# Shaping a minibinder to the loops and helix of UspA

The target is the universal stress protein UspA from Thermoprotei. The site combines loops rich in proline and aliphatic side chains with a helix where hydrophobic and charged residues sit side by side. A 79-residue minibinder has to cover the greasy surface while accommodating the charges around it.

Target sequence: MDMTHISRVLVGIDGSEVSERALKVAIELCKKTGAELLIAHVIEKPPVLTIVRTQEELIERAFKEYADRLLARALFKAEKEGVKAKLLLLKGKPGPQLCEAANKYGVDLVVVGSRGLGTISKFIVGSVSDFLVRHCTNKSILIVR

Starting binder: MTKKEELEAFADKLSRQYDHLKEALSMDPDEAEEAYKKLFPENYTEEMKGVFKDPDKIRKQMLNLKIVYDKVQKELKKL

Predicted complex (target, then binder):
Amino acid sequence: MDMTHISRVLVGIDGSEVSERALKVAIELCKKTGAELLIAHVIEKPPVLTIVRTQEELIERAFKEYADRLLARALFKAEKEGVKAKLLLLKGKPGPQLCEAANKYGVDLVVVGSRGLGTISKFIVGSVSDFLVRHCTNKSILIVR
Amino acid sequence: MTKKEELEAFADKLSRQYDHLKEALSMDPDEAEEAYKKLFPENYTEEMKGVFKDPDKIRKQMLNLKIVYDKVQKELKKL
């Protein structure tokens, strides 16, 4: 048995430039190893919209549609490279949700960008990567800059 | 109040929040936060604390507002 074999990789994406680089790295790893790729996006309740109750359904549909388009494009990229991929749409706090998914699906490697959506500075480590390093300690984490 | 009027009011609120956050990128963070509290008190929650000190968090909220704004505009075209 190859104890170093990577069979399943989880990549978290949010539409940011760095998460697209993370996706590219994850696809390349899966292509070289034969591993299956799980492509995840976490819908998180934005603080700027926390109390907008009268439009709750419309807001949820907006983020669902955004997530669907993001995941479909990512799936297409993986399939073009011959990588077997599945999509995960998660809801909640990204760090905890990605770790929970990694445990649930027996993931060998979690790949994320060093920073998230809206981030421009290369010197800022985002809350998702920080959470995974600090709290998802039973998983190998690859942080892409 | 009609559905169209409700959506137009919502779009206006989203747009005003977006414009404030855009201006906040070139403001003193404390001044931007205090102005936000006054302009949008119902949206200033614990999760908004610290957002104005981090330009990347400001941009993240601007993008979230745009995602919803675009959806509202699509719905308005149906009416």
């Amino acid at each position: 048995m190859d104890m170093t074999h990577i069979s399943r990789v989880l990549v978290g994406i949010d539409g940011s430039e760095v998460s697209e680089r993370a996706l590219k790295v994850a696809i390349e790893l899966c292509k070289k190893t034969g591993a299956e790729l799980l492509i995840a996006h976490v819908i998180e309740k934005p603080p700027v919209l926390t109390i907008v109750r009268t439009q709750e359904e419309l807001i949820e549909r907006a983020f669902k549609e955004y997530a669907d388009r993001l995941l479909a494009r990512a799936l297409f990229k993986a399939e073009k490279e011959g990588v077997k991929a599945k999509l995960l749409l998660l809801k909640g706090k990204p760090g905890p949700q990605l770790c929970e998914a990694a445990n649930k699906y027996g993931v060998d490697l979690v790949v994320v960008g060093s920073r998230g959506l809206g981030t421009i500075s290369k010197f800022i480590v985002g809350s998702v990567s920080d959470f995974l390093v600090r709290h998802c300690t039973n998983k190998s984490i690859l942080i892409v800059r | 109040m009609t559905k169209k009027e409700e959506l137009e009011a919502f779009a206006d609120k989203l747009s005003r929040q977006y414009d404030h956050l855009k201006e906040a990128l070139s403001m003193d963070p404390d001044e931007a936060e205090e102005a936000y509290k006054k302009l949008f008190p119902e949206n200033y929650t614990e999760e908004m604390k610290g957002v104005f000190k981090d330009p990347d968090k400001i941009r993240k909220q601007m993008l979230n507002l745009k995602i919803v704004y675009d959806k509202v505009q699509k719905e308005l075209k149906k009416l």

All structures here are computed, and every outcome is a calculated assessment of the interface, not a measurement. Each design alters the running best, initially the starting binder, and is compared with it. Substituted residues always belong to the binder.

## Design 1: tyrosine in place of Leu7

Leu7, in the binder's first helix, only grazes the target's Gln55 and Leu58. On this prediction, tyrosine would make binding no different. The ring rests against Leu58, apparently adding too little to matter, and is not kept.

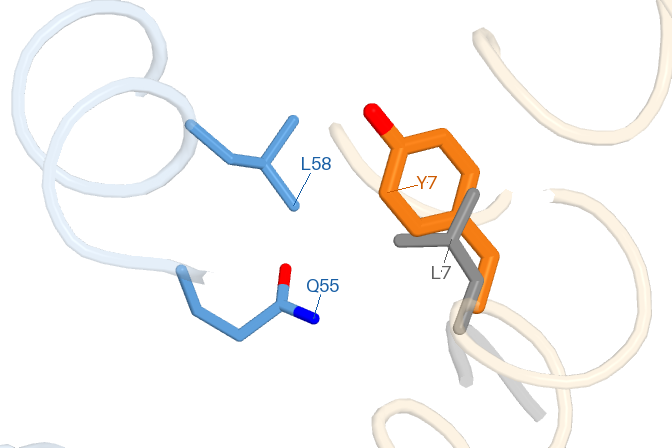
Tyrosine in place of Leu7 near Gln55 and Leu58, with the old side chain gray, the new one orange and target residues blue. In every panel, a dashed line is a polar contact in that particular model; the text counts only contacts that most of the models share.

## Design 2: arginine in place of Lys3, proline in place of Leu63, methionine in place of Glu75

Leu63 lies against the target's Leu117, while Lys3 and Glu75 skim its Gln55 and Leu58, respectively. This variant is predicted to be a far worse binder than the running best. It has no reliably modelled placement on the target. Proline, lacking a backbone amide hydrogen, may disrupt the binder's fourth helix, though its effect is not isolated.

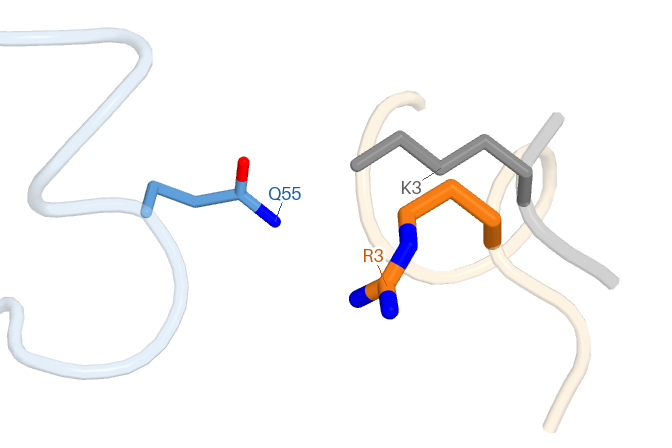
Arginine in place of Lys3 near the target's Gln55, with the variant laid onto the earlier design's pose.

## Design 3: isoleucine in place of Arg59

Arg59, in the fourth helix, meets the target's loop at Gly118 and Ile120. The computed verdict on isoleucine is essentially unchanged binding. It just reaches the target's Leu117, and the binder's Asp56 loses its Thr119 contact and its hydrogen bond to the Ile120 backbone. These loop contacts seem dispensable, but Arg59 stays.

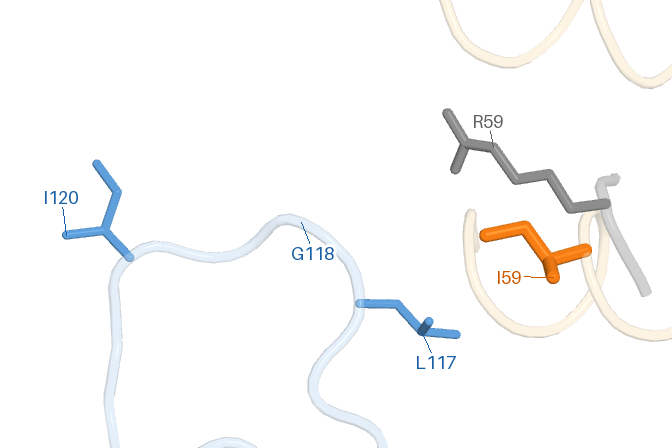
Isoleucine in place of Arg59 beside the target's Leu117, Gly118 and Ile120.

## Design 4: glutamine in place of Phe10, leucine in place of Glu42, threonine in place of Leu65

Phe10, in the first helix, covers the target's Val52, Gln55 and Ile59. Glu42 brushes its Ile51, and Leu65 sits against its Val48 and Leu49. On this prediction, the substitutions would make binding far weaker.

The binder shifts, Gln10 and Thr65 make only faint contact, and Leu42 makes none consistently. Replacing two hydrophobic side chains with smaller polar ones may cost buried surface, although their shares cannot be separated here.

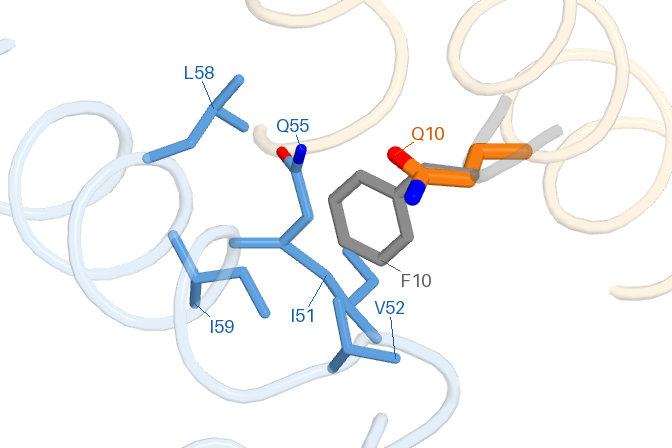
Glutamine in place of Phe10 among the target's Val52, Gln55, Leu58 and Ile59.

## Design 5: arginine in place of Lys60, glycine in place of Asn64, threonine in place of Leu65

Lys60 forms a salt bridge with the target's Glu44 and touches its Leu117. Asn64 meets the target's Pro46 and Phe63, and Leu65 its Val48 and Leu49. The variant is modelled as about as good a binder as the running best, which stays.

Arg60 keeps the bridge and adds a hydrogen bond to the target's Ser127, perhaps offsetting the thinner contacts of Gly64 and Thr65. Threonine at 65 is therefore tolerable in at least one setting.

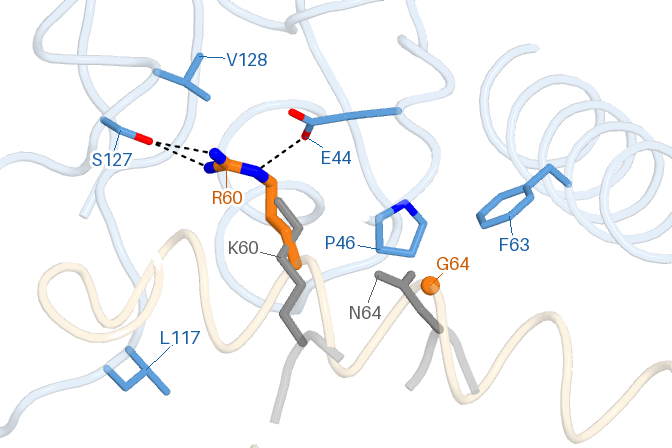
Arginine in place of Lys60 and glycine in place of Asn64 near the target's Glu44, Pro46, Phe63 and Ser127.

## Design 6: lysine in place of Phe10

Phe10, lying over the target's Val52, Gln55 and Ile59, now changes alone. The predicted verdict on lysine is greatly reduced binding. Lys10 gives up those contacts and merely grazes the target's Leu58. A flexible, charged chain probably cannot replace a ring on this largely nonpolar patch, which also fits the result with glutamine.

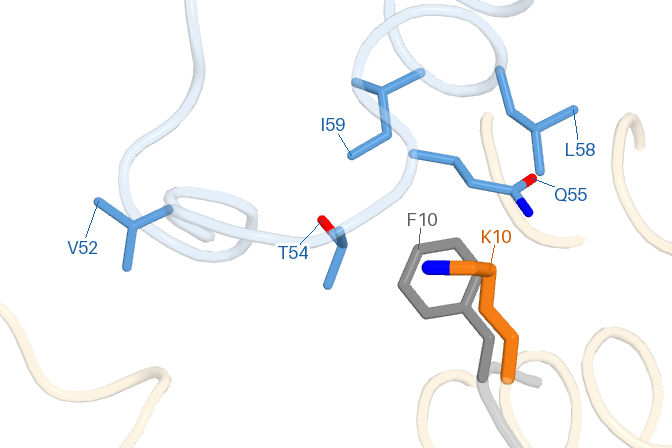
Lysine in place of Phe10 near the target's Val52, Gln55, Leu58 and Ile59.

## Design 7: arginine in place of Glu42

Glu42, in a binder loop, scarcely reaches the target's Ile51. On this prediction, arginine would make binding no different, and it is not kept. Arg42 finds no lasting partner, suggesting that charge matters little here. Elsewhere, the binder's Asp54 gains a salt bridge to the target's Arg115 while contacts with Thr119 and Ile120 fade.

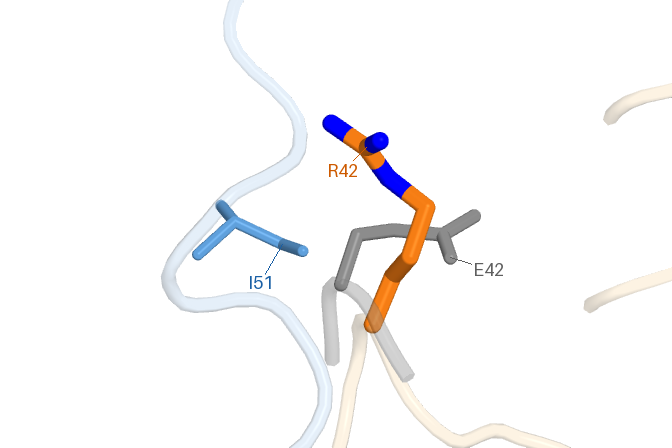
Arginine in place of Glu42 near the target's Ile51.

## Design 8: phenylalanine in place of Lys71

Lys71, in the fourth helix, lies across the target's Leu58, Arg61, Ala62 and Glu65, pairing with Glu65 but sitting close to the like charge of Arg61. The phenylalanine variant is predicted to be a better binder and becomes the running best.

The ring touches the same residues, and the binder's Glu75 now forms a salt bridge with Arg61. Burying nonpolar surface and removing repulsion probably outweigh the lost Glu65 pairing.

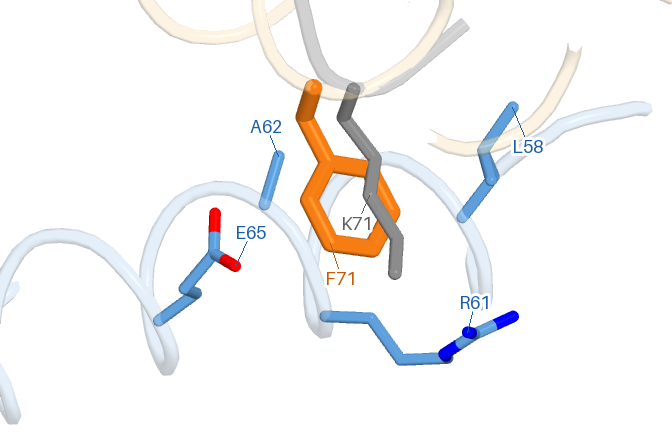
Phenylalanine in place of Lys71 against the target's Leu58, Arg61, Ala62 and Glu65.

## Design 9: tyrosine in place of Leu7, methionine in place of Gln17, alanine in place of Gly50

In the running best, Leu7 and Gln17 lightly touch the target's Leu58 and Val48, respectively, while Gly50 has no consistent contact. The computed verdict is improved binding, and all three substitutions are carried forward.

Tyr7 settles against Leu58 and Met17 against Val48, extending the hydrophobic cover. Ala50 stays out of contact but may steady the third helix. None can take individual credit, and tyrosine alone was neutral earlier.

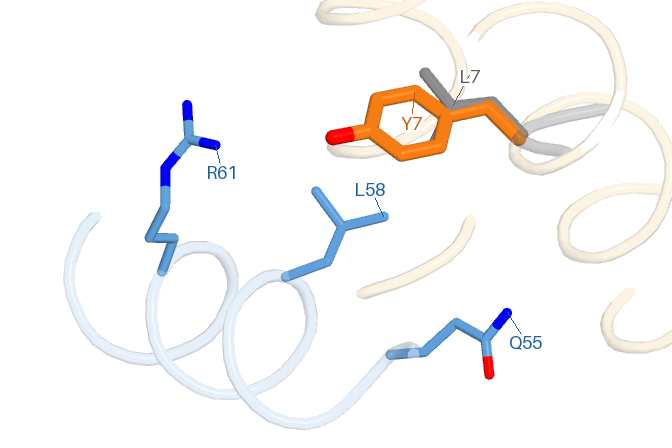
Tyrosine in place of Leu7 near the target's Gln55, Leu58 and Arg61.

## Design 10: phenylalanine in place of Asp56, leucine in place of Ile67 and of Phe71

Asp56 touches the target's Thr119 and hydrogen bonds to its Ile120 backbone. Ile67 meets the target's Phe63 and Tyr66, and Phe71 spans its helix from Leu58 to Glu65. On this prediction, the substitutions would make binding weaker.

Phe56 moves to the target's Gly116 and Leu117, and the binder's Lys60 and Leu63 lose hold of Leu117. Leu67 keeps its partners, but Leu71 misses Glu65. Either the rearranged loop contacts or the smaller side chain at 71 could be responsible.

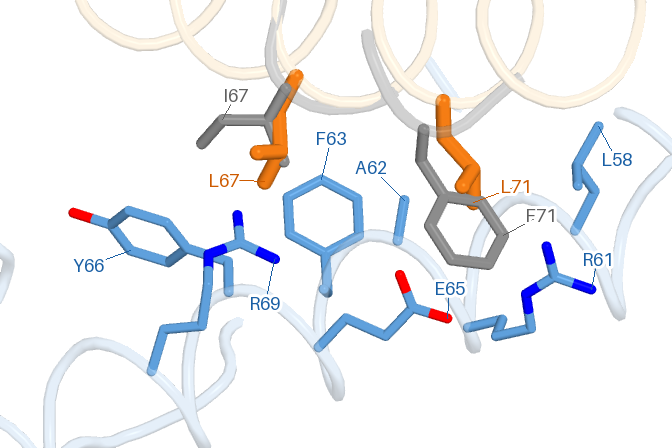
Leucine in place of Phe71 and Ile67 along the target's Leu58, Ala62, Phe63, Glu65 and Tyr66.

## Design 11: histidine in place of Glu42, arginine in place of Gln61 and of Glu75

Glu42 skims the target's Ile51, Gln61 rests on its Pro47 and Val48, and Glu75 pairs with its Arg61. This variant is expected to be a far worse binder than the running best.

His42 has no stable contact, the binder's new Arg61 keeps only Pro47, and neighbouring contacts with Pro47 and Ile51 disappear. Arg75 faces the target's Arg61, turning attraction into repulsion. Both the charge clash and the loosened loop plausibly contribute.

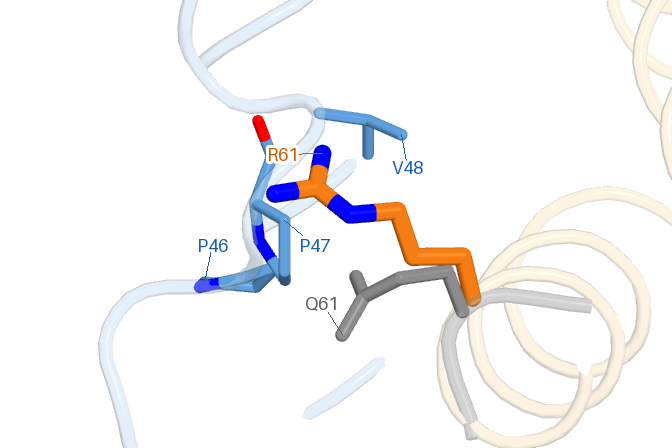
Arginine in place of Gln61 beside the target's Pro46, Pro47 and Val48.

## Design 12: leucine in place of Met48

Met48, in the third helix, nestles against the target's Pro47 and Val48. The predicted verdict on leucine is unchanged binding. It keeps both contacts, so either nonpolar side chain seems to serve. Methionine stays.

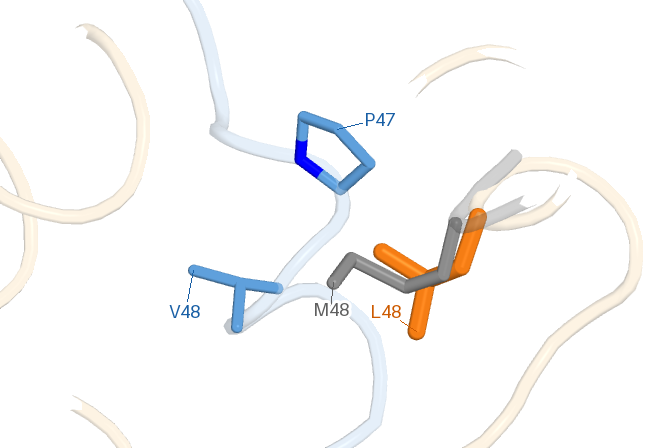
Leucine in place of Met48 against the target's Pro47 and Val48.

## Design 13: lysine in place of Glu47

Glu47, also in the third helix, leans on the target's Pro47. On this prediction, lysine would make binding no different, and it is not kept. The contact survives charge reversal, probably because it uses the side chain's hydrocarbon stem.

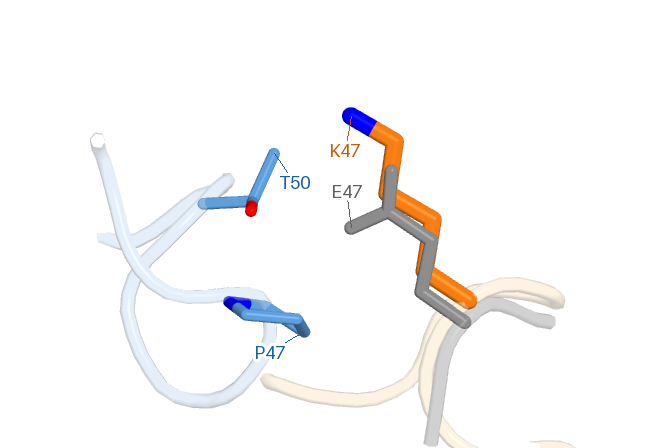
Lysine in place of Glu47 near the target's Pro47 and Thr50.

## Design 14: tyrosine in place of Asn64

Asn64 touches the target's Pro46 and Phe63. The tyrosine variant is modelled as a binder on a par with the running best, which stays. Tyr64 keeps both contacts and adds a hydrogen bond to the target's Glu44, so the contacts do not explain the lack of gain.

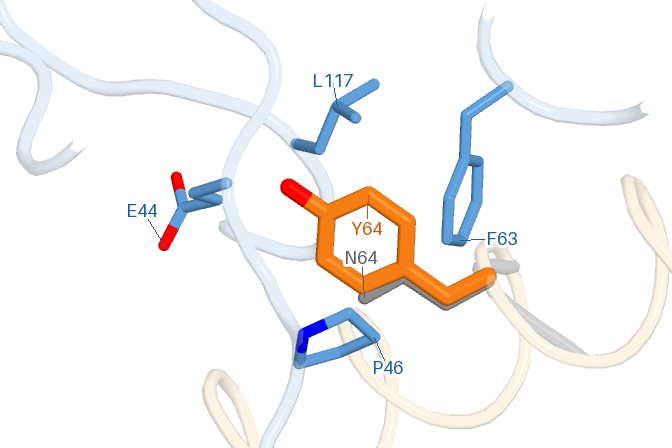
Tyrosine in place of Asn64 among the target's Glu44, Pro46 and Phe63.

## Design 15: aspartate in place of Glu42

Glu42 makes only glancing contact with the target's Ile51. The computed verdict on aspartate is unchanged binding. It grazes the target's Thr50 instead, again suggesting a peripheral position, and is not kept.

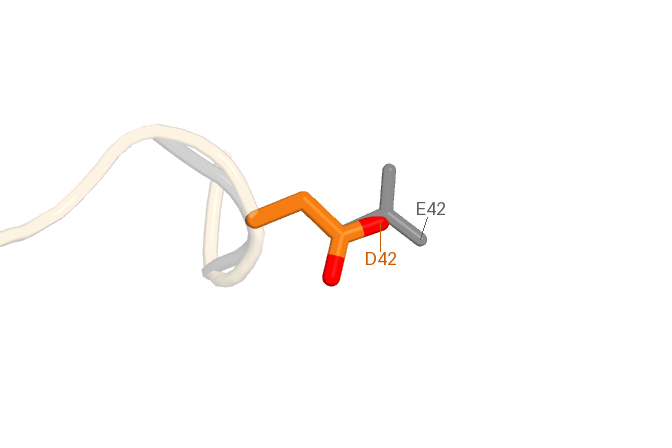
Aspartate in place of Glu42, with no target residue close enough to be drawn.

## Design 16: glutamate in place of Met48, methionine in place of Ile67, serine in place of Val72

Met48 covers the target's Pro47 and Val48, Ile67 its Phe63 and Tyr66, and Val72 its Leu58. On this prediction, the substitutions would make binding far weaker.

Glu48 hydrogen bonds to the Val48 backbone but leaves Pro47. Met67 keeps its partners, while Ser72 hardly reaches Leu58. Polar groups on two greasy patches are a likely, though unisolated, cause.

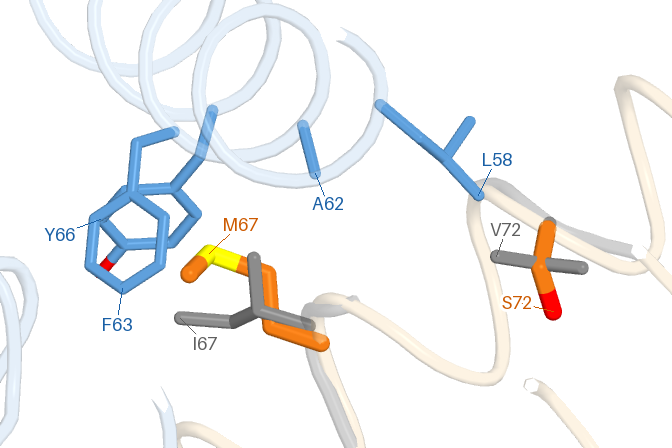
Methionine in place of Ile67 and serine in place of Val72 near the target's Leu58, Phe63 and Tyr66.

## Design 17: leucine in place of Glu47, tryptophan in place of Ile67 and of Phe71

Glu47 touches the target's Pro47, while Ile67 and Phe71 lie along its helix between Leu58 and Tyr66. This variant is predicted to be a far worse binder than the running best.

All three keep their partners and Trp67 adds the target's Leu117, though the binder's Val68 loses the target's Ala62. The contacts hardly explain so large a drop; two bulky rings one turn apart may crowd the interface.

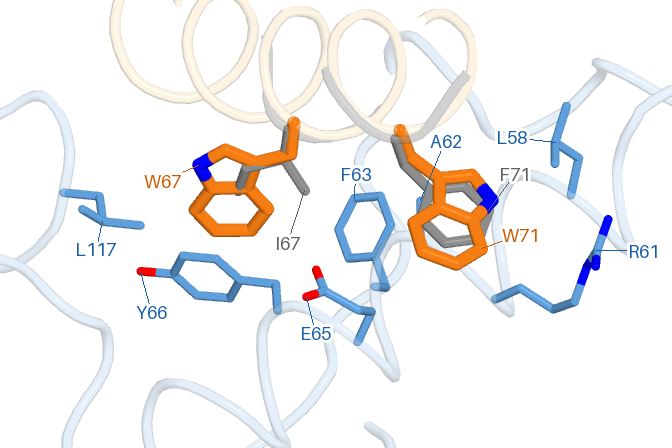
Tryptophan in place of Phe71 and Ile67 against the target's Leu58, Ala62, Phe63, Tyr66 and Leu117.

## Design 18: arginine in place of Leu21

Leu21, in the first helix, just reaches the target's Val48. The predicted verdict on arginine is reduced binding. Its own contact is equally faint, but others rearrange: some form, while the binder's Met48 and Gln61 lose the target's Pro47, and Thr45 loses Ile51. Leucine may help position the side chains that grip this loop.

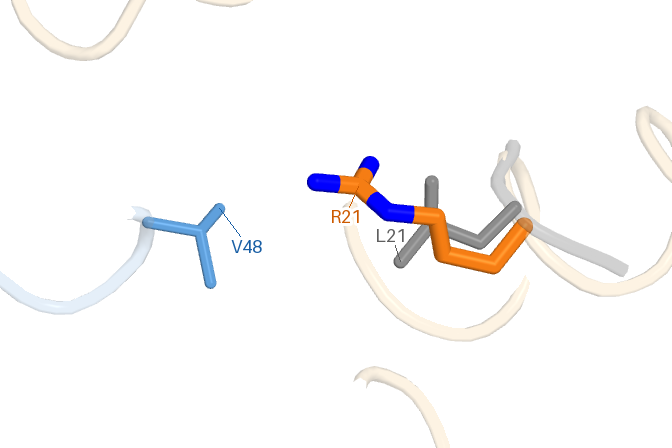
Arginine in place of Leu21 near the target's Val48.

## Design 19: glutamate in place of Arg59, lysine in place of Phe71, glutamate in place of Lys74

Arg59 meets the target's Gly118 and Ile120, Phe71 covers its Leu58, Arg61, Ala62 and Glu65, and Lys74 pairs with Glu65 near the target's Arg69. On this prediction, the substitutions would make binding weaker.

Glu59 gains hydrogen bonds to the target's Thr119, but the binder's Lys60 loses its salt bridge. Lys71 pairs with Glu65 yet again sits near Arg61, and Glu74 faces Glu65's like charge. The loss fits the earlier preference for phenylalanine at 71, without isolating it.

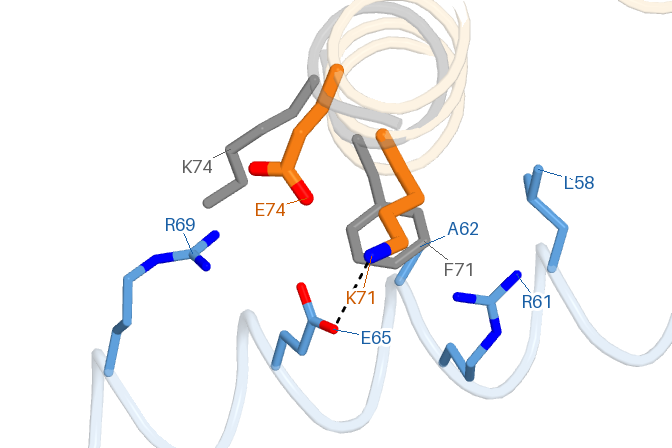
Lysine in place of Phe71 and glutamate in place of Lys74 near the target's Arg61, Glu65 and Arg69.

## What this target wants from a binder

The overall best is design 9, carrying Tyr7, Met17, Ala50 and Phe71. It is predicted to bind far better than the starting binder, with a confidently modelled interface.

Final binder: MTKKEEYEAFADKLSRMYDHLKEALSMDPDEAEEAYKKLFPENYTEEMKAVFKDPDKIRKQMLNLKIVYDFVQKELKKL

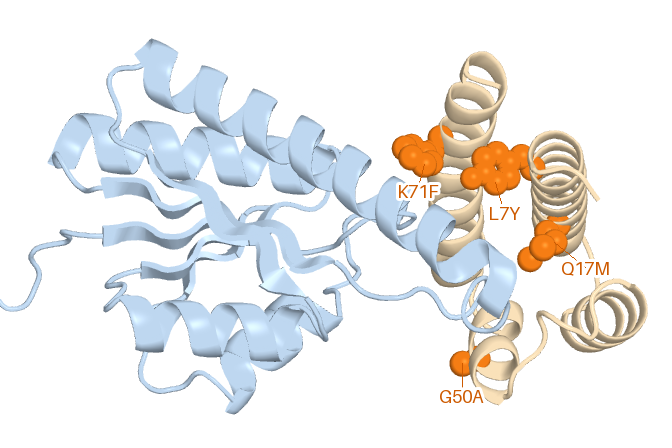
The final complex, with the target pale blue, the binder pale orange and side chains that differ from the start as orange spheres.

The predictions favor hydrophobic cover along the target's helix. The clearest evidence is for phenylalanine at binder position 10, over Gln55, Leu58 and Ile59, and at 71, over Leu58, Arg61 and Ala62. Modest aliphatic side chains at 67, 68 and 72 complete this surface. Around the target's Pro47 and Val48, the predictions favor methionine or leucine at binder position 48, supported by Leu21. Tyr7, Met17 and Ala50 are favored as a group.

At the edges, the best model pairs opposite charges: binder Lys60, Lys74 and Glu75 with target Glu44, Glu65 and Arg61, respectively. Positions 42, 47, 59 and 64 tolerate the single substitutions tried, without gain.

The predictions argue against charge at 10 or 21. Less certainly, because these changes came in combinations, they disfavor proline within the fourth helix, paired tryptophans at 67 and 71, polar residues at 48 and 72, and positive charge facing the target's Arg61.